# Designing a minibinder against a Microbacteriaceae cupin domain-containing protein

Target sequence: MVMVRPALRRFAVADAEIFRGQVLVSPIVGRDDVDSVLMSEVTFTSGARTVWHRHAQEQILVITKGSGIVADRTTEHTVEKGDVVVVPAGDEHWHGAPEGSTMSHLAVLLSTETTLLDEVGQ

Starting binder: MSKAFINQLEVAAEFALEAAENAQLFARIVAKENGISGEELRKFLKEFLETEGYPLSTQEEILKAIEDVQ

Folding the sequences together gives this model.
Amino acid sequence: MVMVRPALRRFAVADAEIFRGQVLVSPIVGRDDVDSVLMSEVTFTSGARTVWHRHAQEQILVITKGSGIVADRTTEHTVEKGDVVVVPAGDEHWHGAPEGSTMSHLAVLLSTETTLLDEVGQ
Amino acid sequence: MSKAFINQLEVAAEFALEAAENAQLFARIVAKENGISGEELRKFLKEFLETEGYPLSTQEEILKAIEDVQ
Repeated sequence: MVMVRPALRRFAVADAEIFRGQVLVSPIVGRDDVDSVLMSEVTFTSGARTVWHRHAQEQILVITKGSGIVADRTTEHTVEKGDVVVVPAGDEHWHGAPEGSTMSHLAVLLSTETTLLDEVGQ
Repeated sequence: MSKAFINQLEVAAEFALEAAENAQLFARIVAKENGISGEELRKFLKEFLETEGYPLSTQEEILKAIEDVQ
């Protein structure tokens, strides 16, 4: 059994290819803890977001702070603290915080392939 | 205060109750984005916490978490 307490987690400014704008990430569960699940908390500052992307497996997002957007190719969904989003395997999506908003979410993903796609608004 | 800034103050308070180091990182970003000092940020945060009805001991805990932000 592994216990990950909030006081021991640390956010850092992320510079991964998937992110645009200023994004903070705190790892929570990784390969050093378990074999098949990744979990992090991600905070999008004003106007920050991901590019379009897809995962080979389902992703669960749990909104923990603020409000933002989770979008597929047909609809942009406004999300708020407490919301849970299930993104099906292969579904193209992006998520982030509009200008003047902040959003944090847990990202729970099977430790599988992520494919980066095009820019949002292209 | 704008709705955007109020949301940032709320998120900062939530970070402060989780871990001071994360609150400090987030607070520096908020202060920079809004062109204000840490002292000014703490003043706005106190006003927000009072308006929202946080207990005084909780307000003190939150403000202490970011007391060193310039």

Every structure and every effect on binding described here is a computer prediction, not a measurement.

## E21W

With the starting binder as the template, what does tryptophan do at position 21, in the second helix?

Result: The modelled interaction gets much weaker, and no reliable pose emerges. Binder Glu21 lies against target Arg10 and forms a salt bridge with it, which a bulky, neutral ring cannot reproduce.

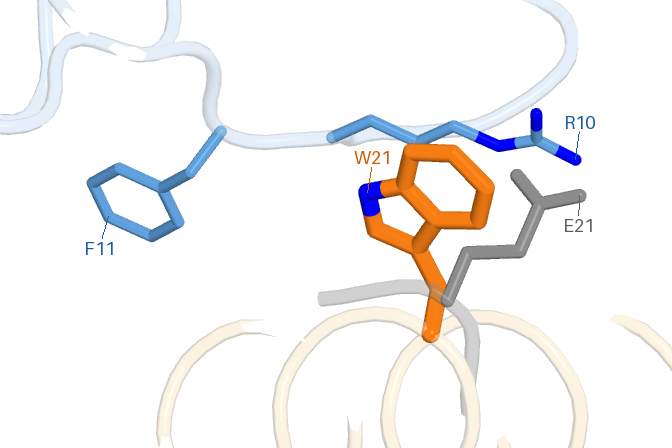
E21W near target Arg10 and Phe11, with the old side chain gray, the new one orange and target residues blue. Throughout, dashed lines are the polar contacts of just the one model drawn; the text goes by what most predictions agree on, which may be fewer bonds.

## V11Q

How does glutamine compare with valine in the first helix?

Result: It weakens the modelled interaction. Like Val11, binder Gln11 rests on target Lys65 and Thr102, and it adds hydrogen bonds to the Lys65 backbone and to Thr102. These may not repay the cost of stripping water from a polar amide, so the template keeps valine.

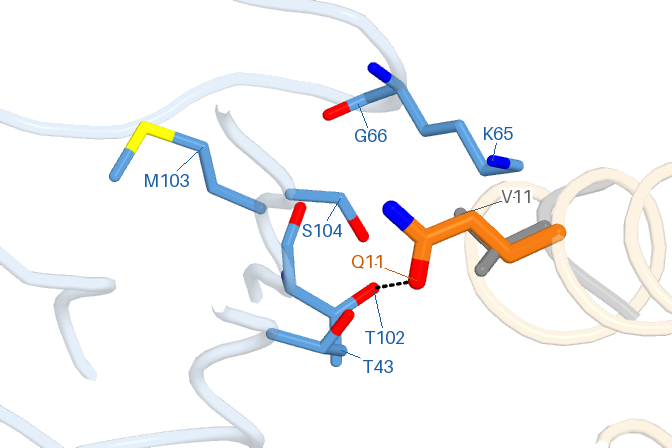
V11Q among target Thr43, Lys65, Gly66 and Thr102.

## Q8R/F26K

What happens when each helix receives a positive charge?

Result: The modelled interaction is far weaker, with no dependable pose. In the template, Gln8 only grazes target Thr102, while Phe26 packs against it. Trading that ring for a charge may be costly, but either change could be responsible.

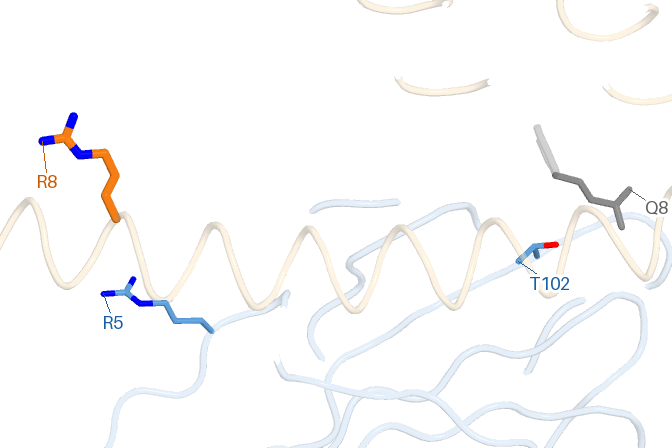
Q8R near target Arg5 and Thr102, with the variant overlaid on the earlier design's pose.

## E33Q

What follows from turning this second-helix acid into an amide?

Result: The modelled interaction gets stronger. Binder Glu33 hardly reaches target Thr45 and Ser46, whereas Gln33 hydrogen-bonds to Thr45. A neutral amide may suit these uncharged polar residues better. In the first helix, Asn7 also gains hydrogen bonds to target Ser101 and the Thr102 backbone, and Gln8 to the Gly100 backbone. This variant becomes the template.

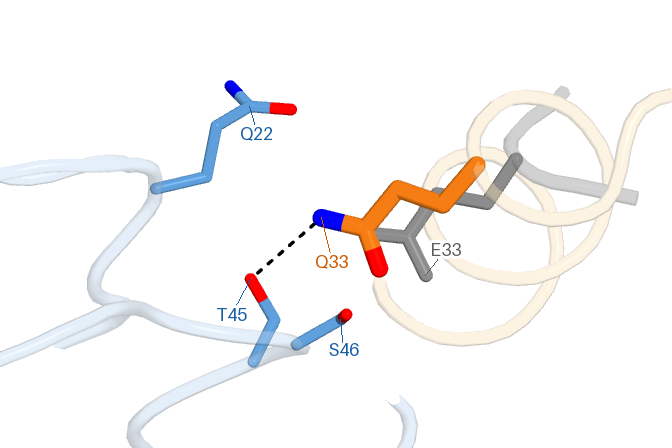
E33Q beside target Gln22, Thr45 and Ser46.

## E18Q/F26I

How does the binder fare with an amide at 18 and a branched aliphatic residue at 26?

Result: A much weaker modelled interaction leaves the pose uncertain. Binder Glu18 forms a salt bridge with target Lys65, though it also lies near the like-charged Glu41. Phe26 now spans target Leu24, Thr43, Thr45 and Thr102. The variant gives up both the charge and the broad ring, so their effects cannot be separated.

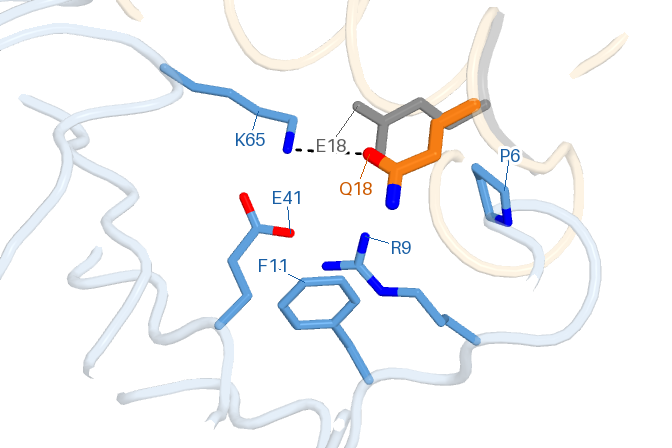
E18Q near target Phe11, Glu41 and Lys65.

## A27Y

What does a large aromatic residue do in place of this second-helix alanine?

Result: The modelled interaction gets weaker. Neither residue makes lasting contact with the target, but binder Leu25 loses touch with target Ala12. The effect is presumably indirect, perhaps a shift in how the helix sits.

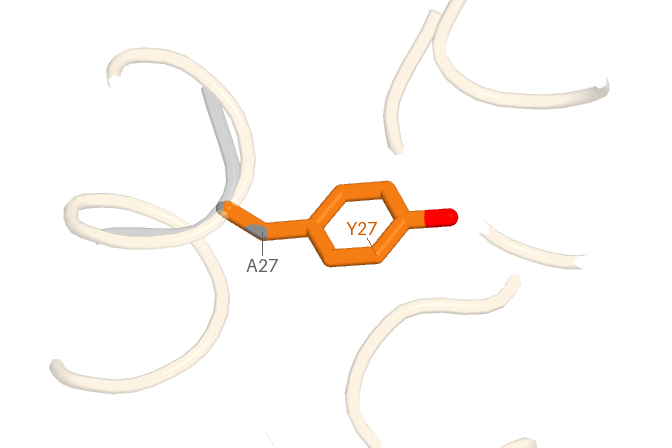
A27Y, with no target residue near enough to show.

## F5M/E21Q

What comes of methionine early in the first helix and glutamine in the second?

Result: The modelled interaction weakens sharply. Binder Gln21 still lies against target Arg10, but a hydrogen bond replaces the salt bridge. Met5 loses Phe5's faint contact with target Gly100, and nearby hydrogen bonds from Asn7 to target Ser101 and from Gln8 to Gly100 disappear. The missing charge is a plausible cause, though the pair does not isolate it.

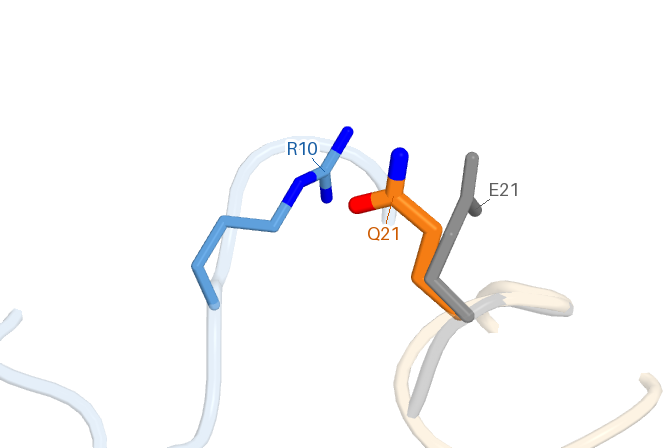
E21Q beside target Arg10.

## F26T

What happens when position 26 changes alone, to threonine?

Result: The modelled interaction becomes far weaker, and the binder has no convincing placement. Small, polar threonine probably cannot cover the surface that Phe26 finds on target Leu24, Thr43, Thr45 and Thr102. Losing the ring may therefore also explain the earlier lysine and isoleucine variants.

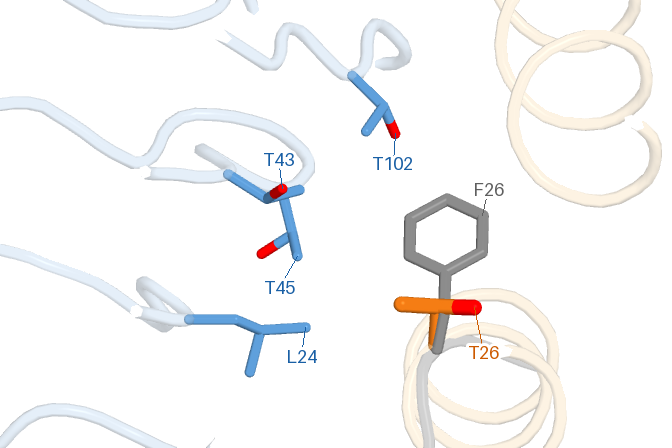
F26T facing target Leu24, Thr43, Thr45 and Thr102.

## L25V

How does a shorter hydrophobic side chain perform one position earlier?

Result: It makes the modelled interaction much weaker. Binder Leu25 nestles against target Phe11, Ala12 and Leu24, while valine merely brushes Leu24. Neighbouring Phe26 also loses target Leu24 and Thr43. This greasy patch appears to require reach as well as hydrophobicity.

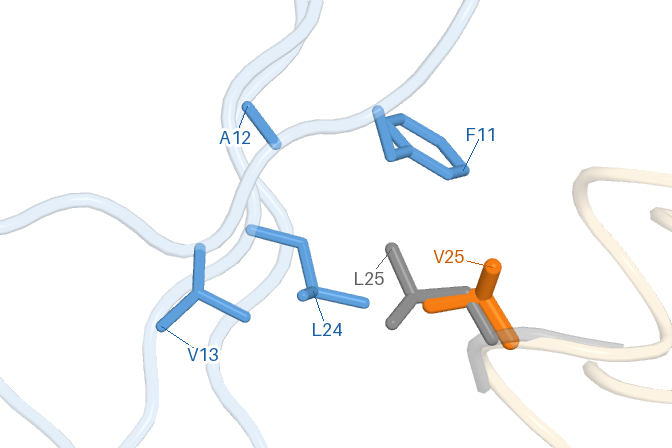
L25V near target Phe11, Ala12, Val13 and Leu24.

## N22D

What is the effect of a similarly sized acid in place of this second-helix asparagine?

Result: The modelled interaction strengthens. Binder Asp22 keeps Asn22's packing against target Phe11 and the hydrogen bond to its backbone. It gives up a hydrogen bond to the Arg9 backbone and now lies against Arg10. A negative charge beside that arginine may outweigh this loss and some lost packing elsewhere, although no new salt bridge appears. The template now carries E33Q/N22D.

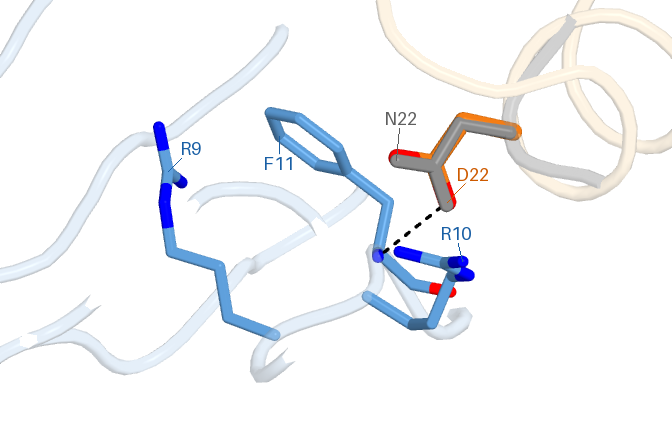
N22D alongside target Arg9, Arg10 and Phe11.

## E21K

What does reversing the charge at position 21 do?

Result: The modelled interaction gets far weaker. Lysine scarcely meets target Arg10, which it should repel, and binder Phe26 slips off target Thr43. Together with the tryptophan and glutamine variants, this suggests that position 21 needs its negative charge.

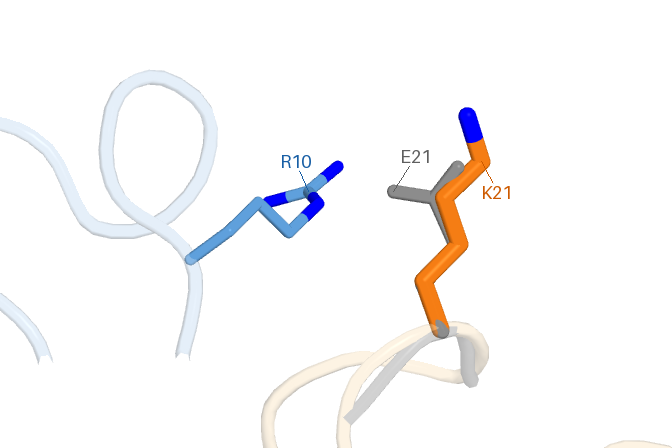
E21K beside target Arg10.

## E18D/D22F

How does a shorter acid at 18 combine with an aromatic ring at 22?

Result: The pair greatly weakens the modelled interaction, and no trustworthy pose remains. Binder Asp18 may be too short to bridge to target Lys65. Phe22 has no side-chain group to hydrogen-bond with the target Phe11 backbone, and no charge to complement Arg10. Either could account for the outcome.

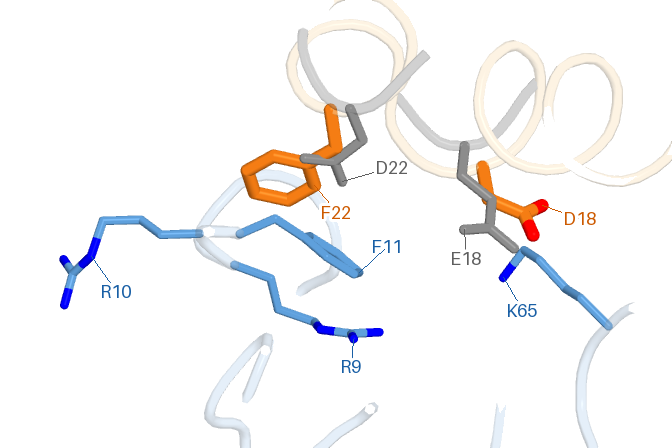
E18D/D22F near target Arg9, Arg10, Phe11 and Lys65.

## F15L

How does leucine compare with phenylalanine in the first helix?

Result: The modelled interaction is weaker. Binder Phe15 packs against target Phe11, Thr43 and Lys65; leucine retains Phe11 and Lys65 but misses Thr43. The larger, flatter ring seems to fill this site more completely.

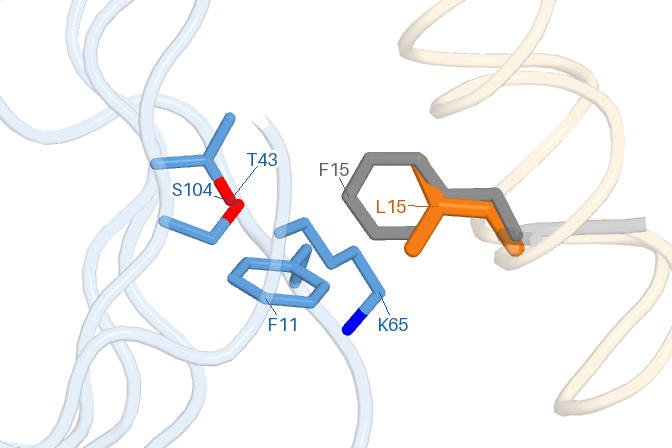
F15L among target Phe11, Thr43, Lys65 and Ser104.

## F5L

What does the same change do near the binder's N-terminus?

Result: The modelled interaction stays about the same, and the template is kept. Leucine loses Phe5's marginal contact with target Gly100, and binder Phe26 leaves target Thr43, with little consequence. This tolerance hints that E21Q drove the decline in F5M/E21Q.

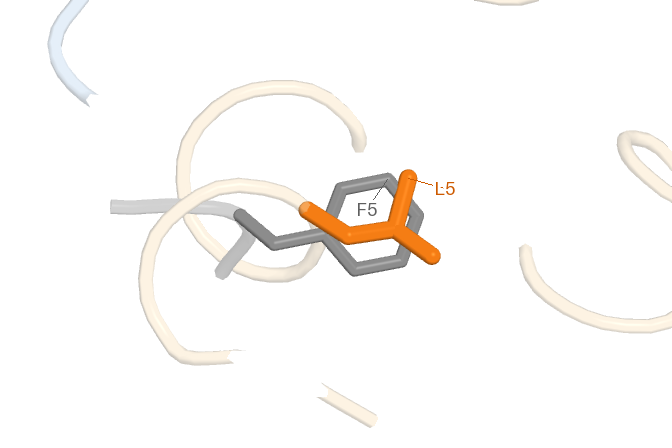
F5L, with no target residue within drawing range.

## A4G/Q8S

What happens when neighbouring turns of the first helix get smaller residues?

Result: The modelled interaction gets stronger. Binder Ala4 rests on target Gly100, whereas Gly4 only skims Gly100 and Ser101. Gln8 packs against Gly100 and hydrogen-bonds to its backbone, whereas Ser8 bonds to target Thr102. A backbone-to-backbone hydrogen bond also forms between binder Phe5 and Gly100. Less bulk may let the helix settle closer to this loop, though neither change can be credited alone. Both join the template.

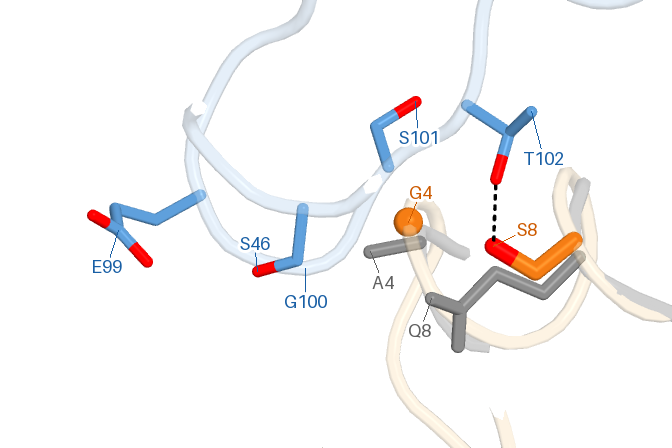
A4G/Q8S beside target Gly100, Ser101 and Thr102.

## L25R/F26N

How do arginine and asparagine fare side by side in the second helix?

Result: The modelled interaction is much weaker, without a well-defined pose. Binder Leu25 and Phe26 together cover a surface running from target Phe11 across Leu24 to Thr102. A charge and a small amide are probably poor substitutes for that nonpolar packing.

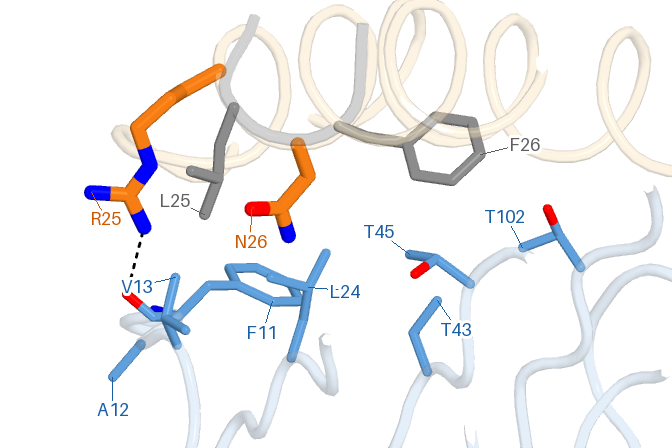
L25R/F26N facing target Phe11, Ala12, Leu24, Thr43, Thr45 and Thr102.

## F15L/L25A

What follows from shrinking a hydrophobic side chain on each helix?

Result: The modelled interaction weakens greatly, and the binder's position becomes uncertain. Phe15 and Leu25 both contact target Phe11. F15L was already unfavourable alone, and alanine is shorter still than the valine tried at 25, so the losses probably compound.

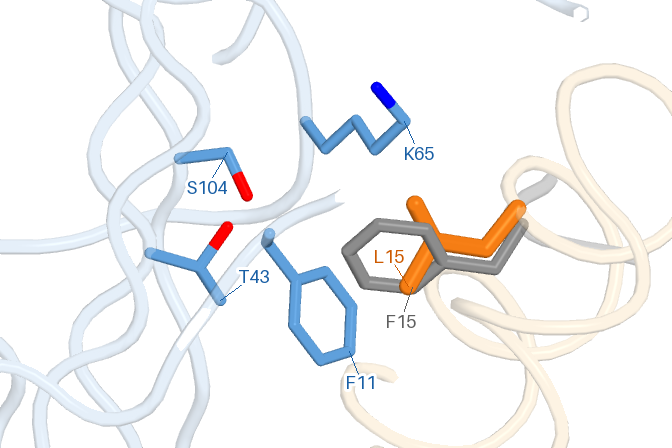
F15L near target Phe11, Thr43, Lys65 and Ser104.

## What this target wants from a binder

The best design carries A4G/Q8S/N22D/E33Q. Its interface is confidently predicted, and its modelled interaction is far stronger than the starting binder's.

Final binder: MSKGFINSLEVAAEFALEAAEDAQLFARIVAKQNGISGEELRKFLKEFLETEGYPLSTQEEILKAIEDVQ

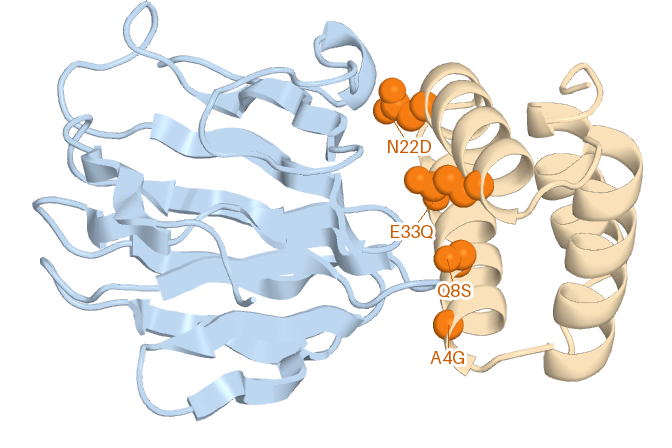
The final complex, with the target pale blue, the binder pale orange and side chains that differ from the start as orange spheres.

The predictions favor a hydrophobic centre with enough reach. Binder Phe15 covers target Phe11, Thr43 and Lys65; Leu25 meets Phe11, Ala12 and Leu24; and Phe26 spans Leu24, Thr43, Thr45 and Thr102. Val11 flanks these against target Lys65 and Thr102, as does Ile29, never varied, against target Gln22, Leu24 and Thr45.

They also favor acids facing the target's basic residues, most clearly binder Glu21 and Asp22 at Arg10. Glu18 bridges to target Lys65 and Glu14 to Lys81, though Glu18 was changed only in pairs and Glu14 never.

At the edges, the model prefers a neutral amide at binder position 33 for target Thr45, and the small Gly4 and Ser8 together beside the target's Gly100–Thr102 stretch. Position 5 tolerates leucine, and its hydrogen bond in the final design comes from the backbone.

The predictions argue against shrinking the central hydrophobic side chains or making them polar, removing or reversing the charge at 21, and putting tyrosine at 27. As glutamine at 11 shows, extra hydrogen bonds need not strengthen the modelled interaction.